# Fitting a minibinder to an ArsR family regulator

The surface this binder covers is a mostly helical patch of an ArsR family transcriptional regulator from Bacillales, where leucines and tyrosines lie among charged lysines and glutamates.

Target sequence: MLEHVTDQAGLKQAVKVYKALGEPTRLKIALLLTEERNLCCTDIKSKLESIAGSTLSHHLKQLTDCGLLEQRKDGTYVFFSVNREVARKYAPYLLD

The starting minibinder, with 63 residues and four helices: RSSFKRRLGAGESEAQLLRDFVDSMLRGGFVEVAEEILEEAIDRRKPMTARVIREVLAEFRAQ

Computed backbone of the complex, before any changes:
Amino acid sequence: MLEHVTDQAGLKQAVKVYKALGEPTRLKIALLLTEERNLCCTDIKSKLESIAGSTLSHHLKQLTDCGLLEQRKDGTYVFFSVNREVARKYAPYLLD
Amino acid sequence: RSSFKRRLGAGESEAQLLRDFVDSMLRGGFVEVAEEILEEAIDRRKPMTARVIREVLAEFRAQ
């Protein structure tokens, strides 16, 4: 048990990524952002249909906290995209 | 050709998306993580999520 945790920093990040993706809404967000790069929250909400903005904000924070999504400010908007290196390493099925 | 709507269209469901995710995770060797996600799904009373993870884990362990 301790051996697996202390042996890999990559294992710790993989755990965070998988836990973030272990929810259907967050899976859908991640898949959307592999197809359409650099979407703001309003764009994401419109494409997912029927998601509350406060709920979407919580999901986006969980995905950025694990490193799967990146944020970029451009003026007053925050844009989200998939970190493709992280996805390739820990969630390659998203890129298929 | 591949788009978000096509992957989540009439032929795919949230359950199928989750199955594919869990299968990918188990093929990567992350069995303990799948078990943690299952425990959280039970704790948060997410029965569809828990059912799917249980089914995929059982299938994986059978082979």

All structures here are computed, and each change in binding is a model's estimate of interface quality rather than a measurement. Every candidate is made by mutating the best design so far and is compared with it.

## The surface around target Y18 and Y93

What follows from S2N, in the binder's opening loop, together with I37Q in helix 3?

Predicted binding is weaker. Binder I37 rests against target K19 and G22; glutamine keeps K19 and hydrogen bonds to the backbone of target Y18, but loses G22. Position 2 only grazes the target either way, so the lost nonpolar fit at 37 is the likelier cause.

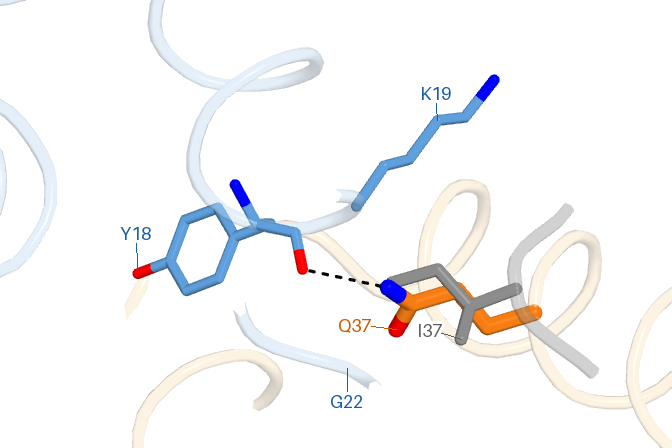
I37Q beside target Y18, K19 and G22, with the old side chain gray, the new one orange and target residues blue. Here and below, any dashes link polar atoms that lie close in one sampled model; the discussion ignores those that don't recur across predictions.

How does S24H, in helix 2, fare alone?

It is predicted to strengthen binding and is carried forward. Serine touches only target Y93, whereas histidine reaches target Y18 too. Bridging the two tyrosines with a ring plausibly outweighs contacts lost elsewhere, including that of binder L18 with target L27.

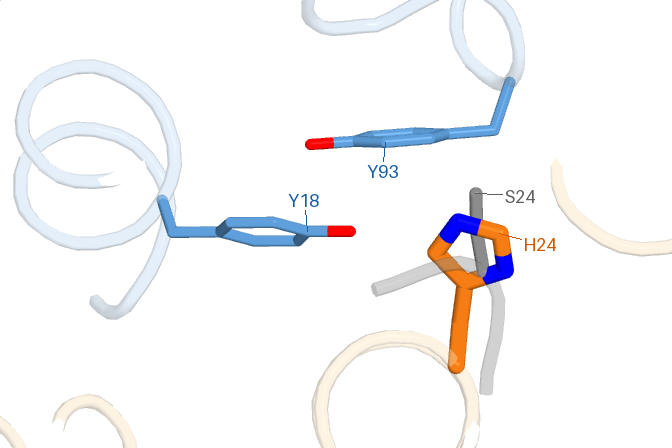
S24H with target Y18 and Y93.

## The leucines around target L31 and the flank at Y93

What happens when helix 1 takes F4R and K5F?

Predicted binding is stronger, and both mutations stay. Binder K5 lay against target E35 and D96, but F5 settles among target K28, L31, L32, K47 and L48, whose leucines and lysine stems suit an aromatic ring. Binder R4 keeps target L31 while giving up Y93, and both new residues make backbone hydrogen bonds to target E35. The ring looks important, although the pair shares the credit.

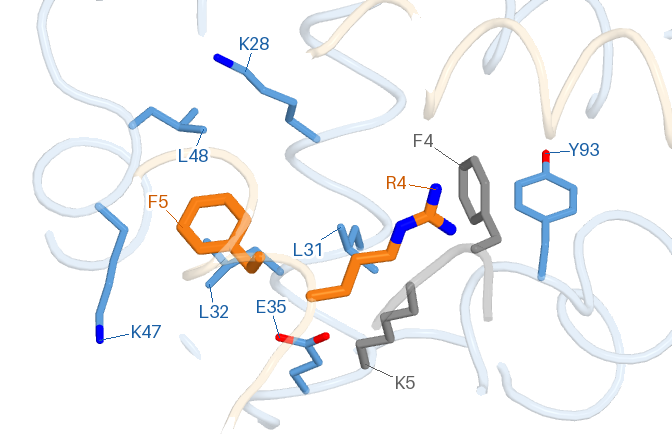
K5F and F4R near target K28, L31, L32 and E35, with the old binder laid onto the new pose.

How does helix 2 respond to L17F, D20R and H24N?

The trio is predicted to weaken binding greatly. The binder shifts, and position 17 spreads from target L27 onto G22, E23 and P24. Positions 20 and 24 both let go of target Y93, and the histidine's hydrogen bond to the backbone of target Y90 disappears. Any of the three mutations could contribute.

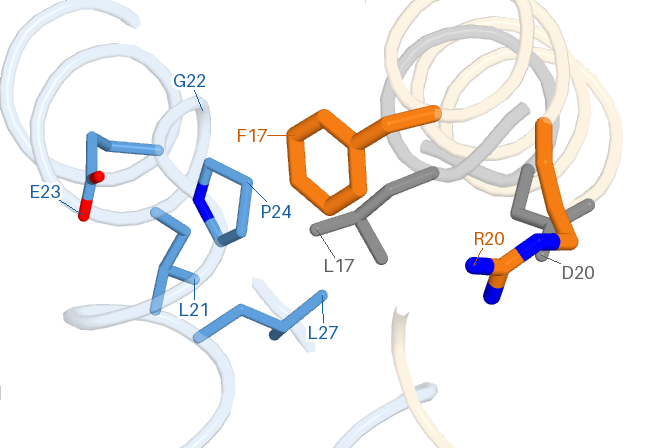
L17F and D20R with target G22, E23, P24 and L27, the old binder superimposed on the new pose.

What if D20R is paired with K46L, in the loop before helix 4?

Binding is predicted to weaken. Arginine lies against target Y93 just as aspartate did, while position 46 trades a faint touch on target E23 for one on P24. The charge reversal at 20 may matter, but the contacts do not explain the decline.

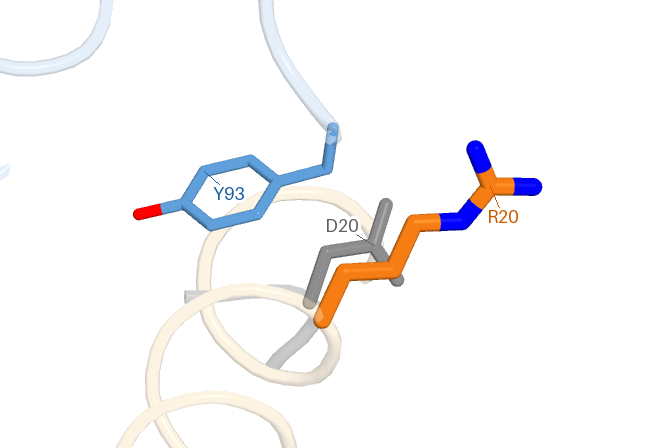
D20R next to target Y93.

What comes of combining L17F with G28S, both in helix 2?

Predicted binding is much weaker. Position 17 moves from target L27 to L31, and binder L8, L18 and F21 lose their contacts with target L31, L27 and Y93, respectively. The new serine only skims the target, which suggests that the bulky ring is unsettling its neighbors.

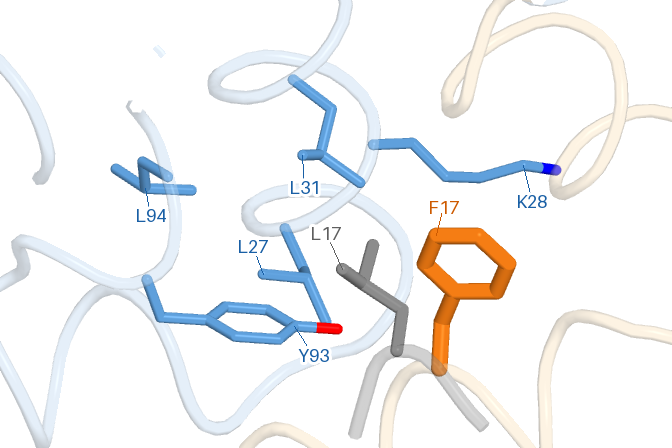
L17F among target L27, K28, L31 and Y93.

## Target L11 to Y18 and the Y90 to Y93 segment

What is the effect of D20N with F30A, in the loop after helix 2?

The pair is predicted to weaken binding. Binder F30 covers target L11, A14, V15 and Y18, a nonpolar stretch of which alanine reaches only Y18. Asparagine at 20 also loses target Y93, so either loss could be responsible.

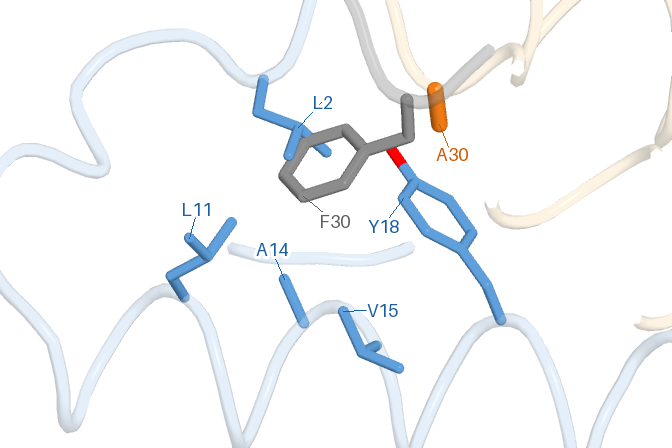
F30A facing target L11, A14, V15 and Y18.

How do R4H in helix 1 and H24Y in helix 2 affect the design?

They make predicted binding far weaker. Tyrosine at 24 retains target P92 and Y93 but lacks the hydrogen bond to target Y90. Histidine at 4 keeps target L31 and adds Y93, yet both backbone bonds to target E35 vanish, and binder F5 slips off target K28 and K47. Two parts of the interface seem to loosen at once.

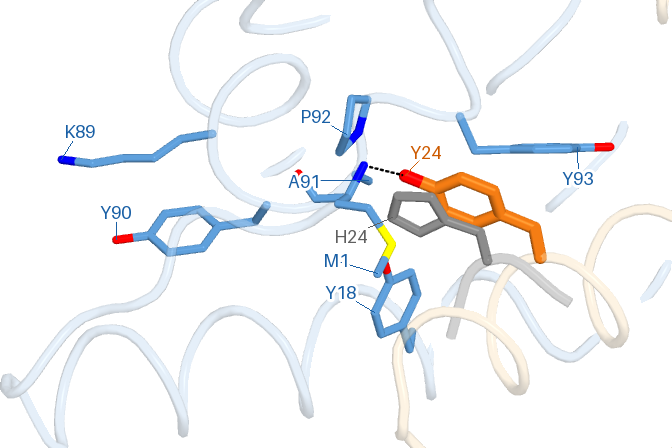
H24Y beside target Y18, Y90, P92 and Y93.

## Target E23 to L31 and the flanking tyrosines

What happens when G28S and K46L are made together?

Predicted binding is stronger, and both join the best design so far. Serine brushes target Y18 where glycine had no stable contact, position 46 shifts its light touch from target E23 to P24, and binder I37 gains target Y18. These small changes explain little. Each mutation appeared earlier in a losing candidate, which casts suspicion on their partners there, L17F and D20R.

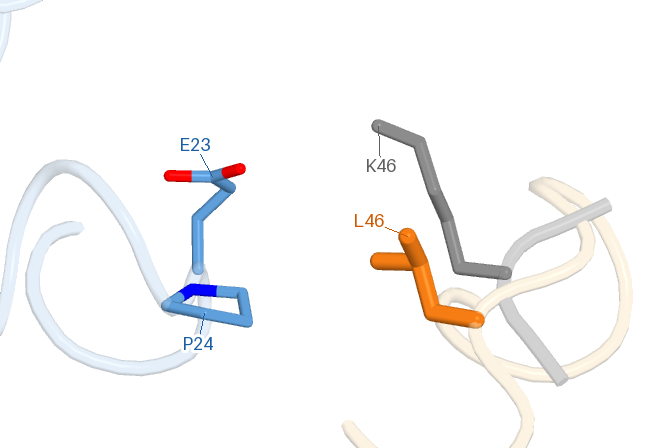
K46L near target E23 and P24.

What does L17F do by itself?

It is predicted to weaken binding sharply. Binder L17 now spans target L27, L31 and Y93, whereas phenylalanine holds only L31. The hydrogen bonds from binder F5 to target E35 and from binder H24 to target Y90 also go. Every candidate with this ring fares badly, suggesting that the site needs leucine's shape as well as its nonpolar character.

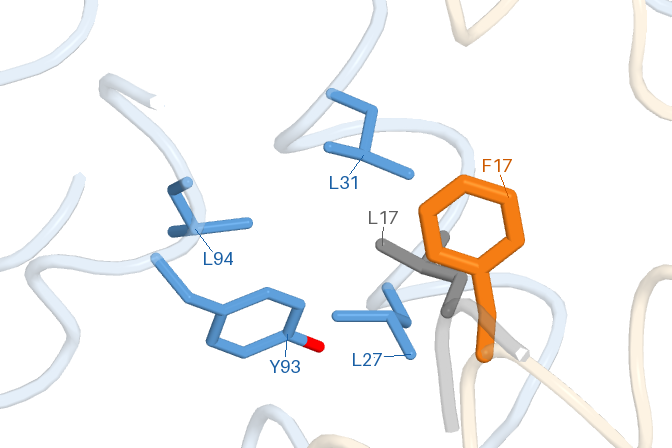
L17F with target L27, L31, Y93 and L94.

Where do L18T and H24N in helix 2, plus P47R in helix 4, lead?

They lead to stronger predicted binding, and all three are kept. Threonine retreats to a faint touch on target L27, and arginine, like proline before it, has no lasting target contact. Asparagine keeps target P92 and Y93 but loses Y18 and Y90. Binder L46 does settle onto target P24, though the contacts otherwise offer little reason for the gain.

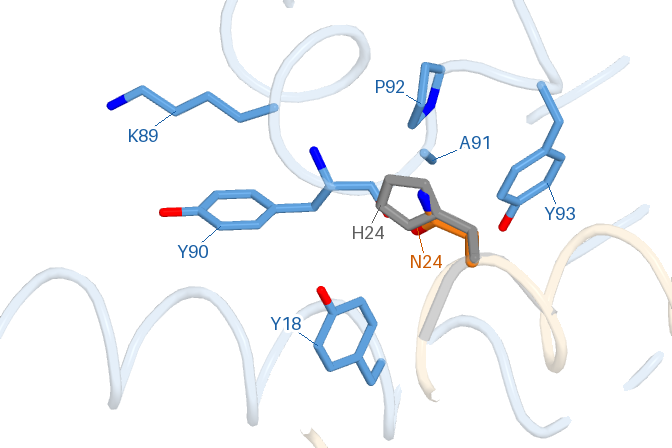
H24N alongside target Y18, Y90, P92 and Y93.

## The K28 to L48 patch and the surface at target G22

What results from F5K in helix 1 and F21L in helix 2?

Predicted binding is far weaker. Lysine abandons the patch that binder F5 filled, and the smaller leucine keeps target Y18 and Y93 but loses target L21, G22 and L27. The binder shifts and sheds its hydrogen bonds to target E35. Both rings probably help to seat it, though their effects are not separated here.

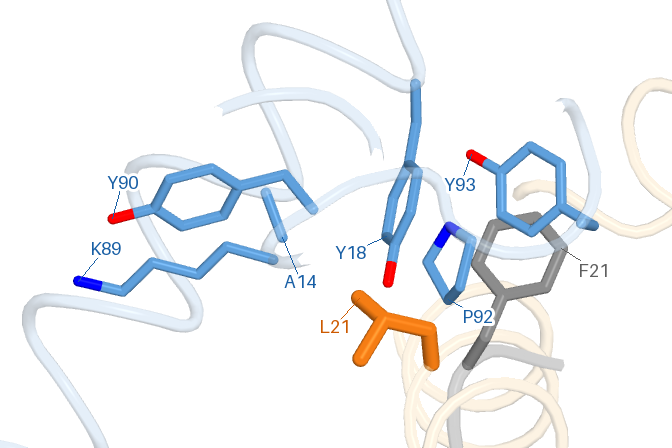
F21L near target Y18 and Y93, with the old binder overlaid on the new pose.

How does the binder fare with F5M and, in helix 2, T18Y?

Binding is predicted to weaken substantially. Methionine reaches target L31 and L32 but misses K28, E35, K47 and L48, so a flexible nonpolar chain may be a poor substitute for the ring. The new tyrosine lies against target G22 and P24 and hydrogen bonds to the G22 backbone. Those additions either fail to compensate or bring strain of their own.

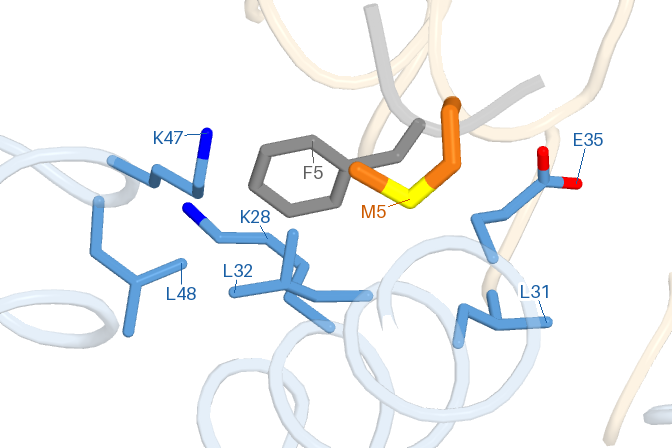
F5M among target K28, L31, L32, K47 and L48.

What about R4S and F5Y, with T49V in helix 4?

Predicted binding is much weaker, and the binder can no longer be placed reliably, so its new contacts are unknown. Previously, binder R4 and F5 held target L31 and E35, while T49 only grazed target G22 and P24. A tyrosine hydroxyl may be costly to bury among leucines, but that remains conjecture.

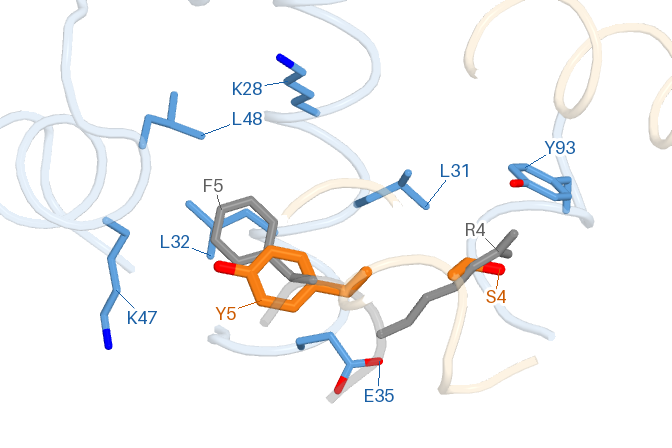
F5Y and R4S with target L31, L32, E35 and L48.

## Target E23, K28 and the face under helices 2 and 3

What do A10S in helix 1, L46Q in the loop and A58E in helix 4 change?

Predicted binding is essentially unchanged, and the mutations are not kept. Glutamine preserves the contact with target P24 and adds a hydrogen bond to target E23, perhaps worth little where water competes for it. Positions 10 and 58 have no consistent target contact before or after.

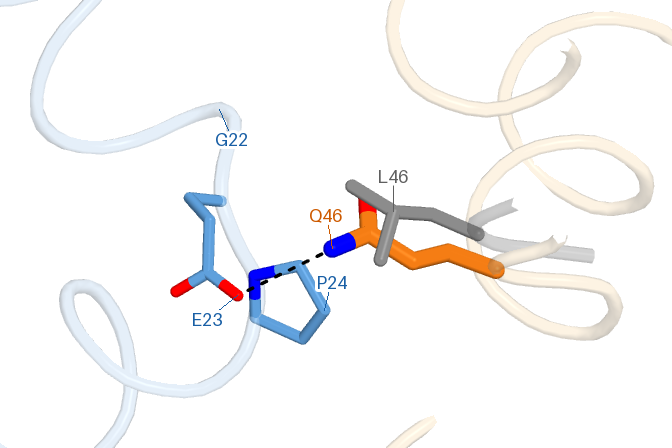
L46Q beside target G22, E23 and P24.

How do E14L and D20E in helix 2, with V33E in helix 3, turn out?

They are predicted to weaken binding severely. Binder E14 formed a salt bridge with target K28, whereas leucine lands on target G22, E23 and P24 as the binder shifts. Position 20 loses target Y93, and position 33 moves from target V15 to L11. Removing a charge pair and putting a charge against nonpolar surface could both be costly.

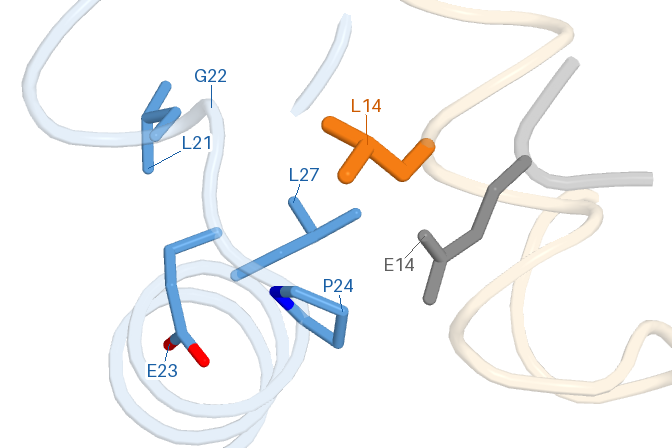
E14L near target G22, E23 and P24, with the old binder laid over the new pose.

What follows from D20K and F21P in helix 2, with I37T in helix 3?

Predicted binding is far weaker, and no dependable arrangement of the complex emerges. The replaced residues had together covered target Y18, K19, L21, G22, L27 and Y93. Proline removes a broadly engaged ring and tends to break helices, making it a likely contributor, though the other mutations may add to the damage.

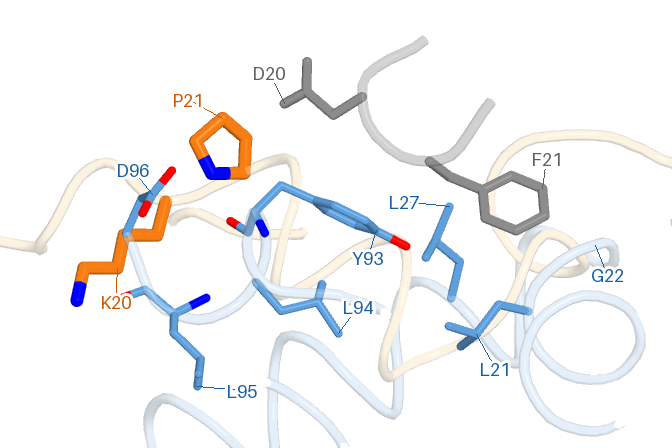
F21P and D20K with target L21, G22, L27 and Y93, the candidate laid onto the earlier design's pose.

## The whole interface

The best design overall carries F4R, K5F, L18T, S24N, G28S, K46L and P47R relative to the start. Its interface is modelled with confidence, and its predicted binding is far stronger.

Final sequence: RSSRFRRLGAGESEAQLTRDFVDNMLRSGFVEVAEEILEEAIDRRLRMTARVIREVLAEFRAQ

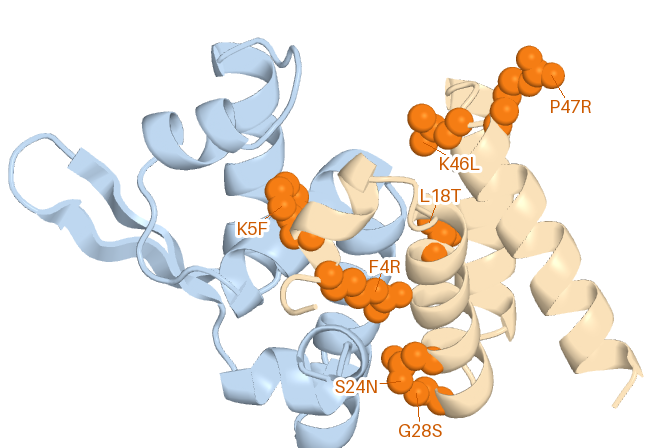
The final complex, with the target pale blue, the binder pale orange and side chains that differ from the start as orange spheres.

The predictions favor a nonpolar binder face with closely fitted shapes. Phenylalanine at 5 covers the patch around target L31, L32 and L48, and leucine at 17 spans target L27, L31 and Y93. Phenylalanine at 21 lies among target Y18, L21, G22, L27 and Y93. Binder F30, V33 and I37 extend this cover along the target helix from L11 to G22.

Polar residues border that face. Binder S3 and the backbone at 4 and 5 hydrogen bond to target E35, while binder E14 and E36 pair with target K28 and K19. Beside target Y93, the favored designs have aspartate at 20 and histidine or asparagine at 24. Position 46 appears to accept leucine or glutamine against target P24.

The clearest thing to avoid is phenylalanine at 17. Evidence from combined mutations also argues against replacing the binder's rings at 5, 21 and 30, changing its E14 or D20, or making positions 33 and 37 polar. In these predictions, a new hydrogen bond is no assurance of a gain, especially when established packing is lost.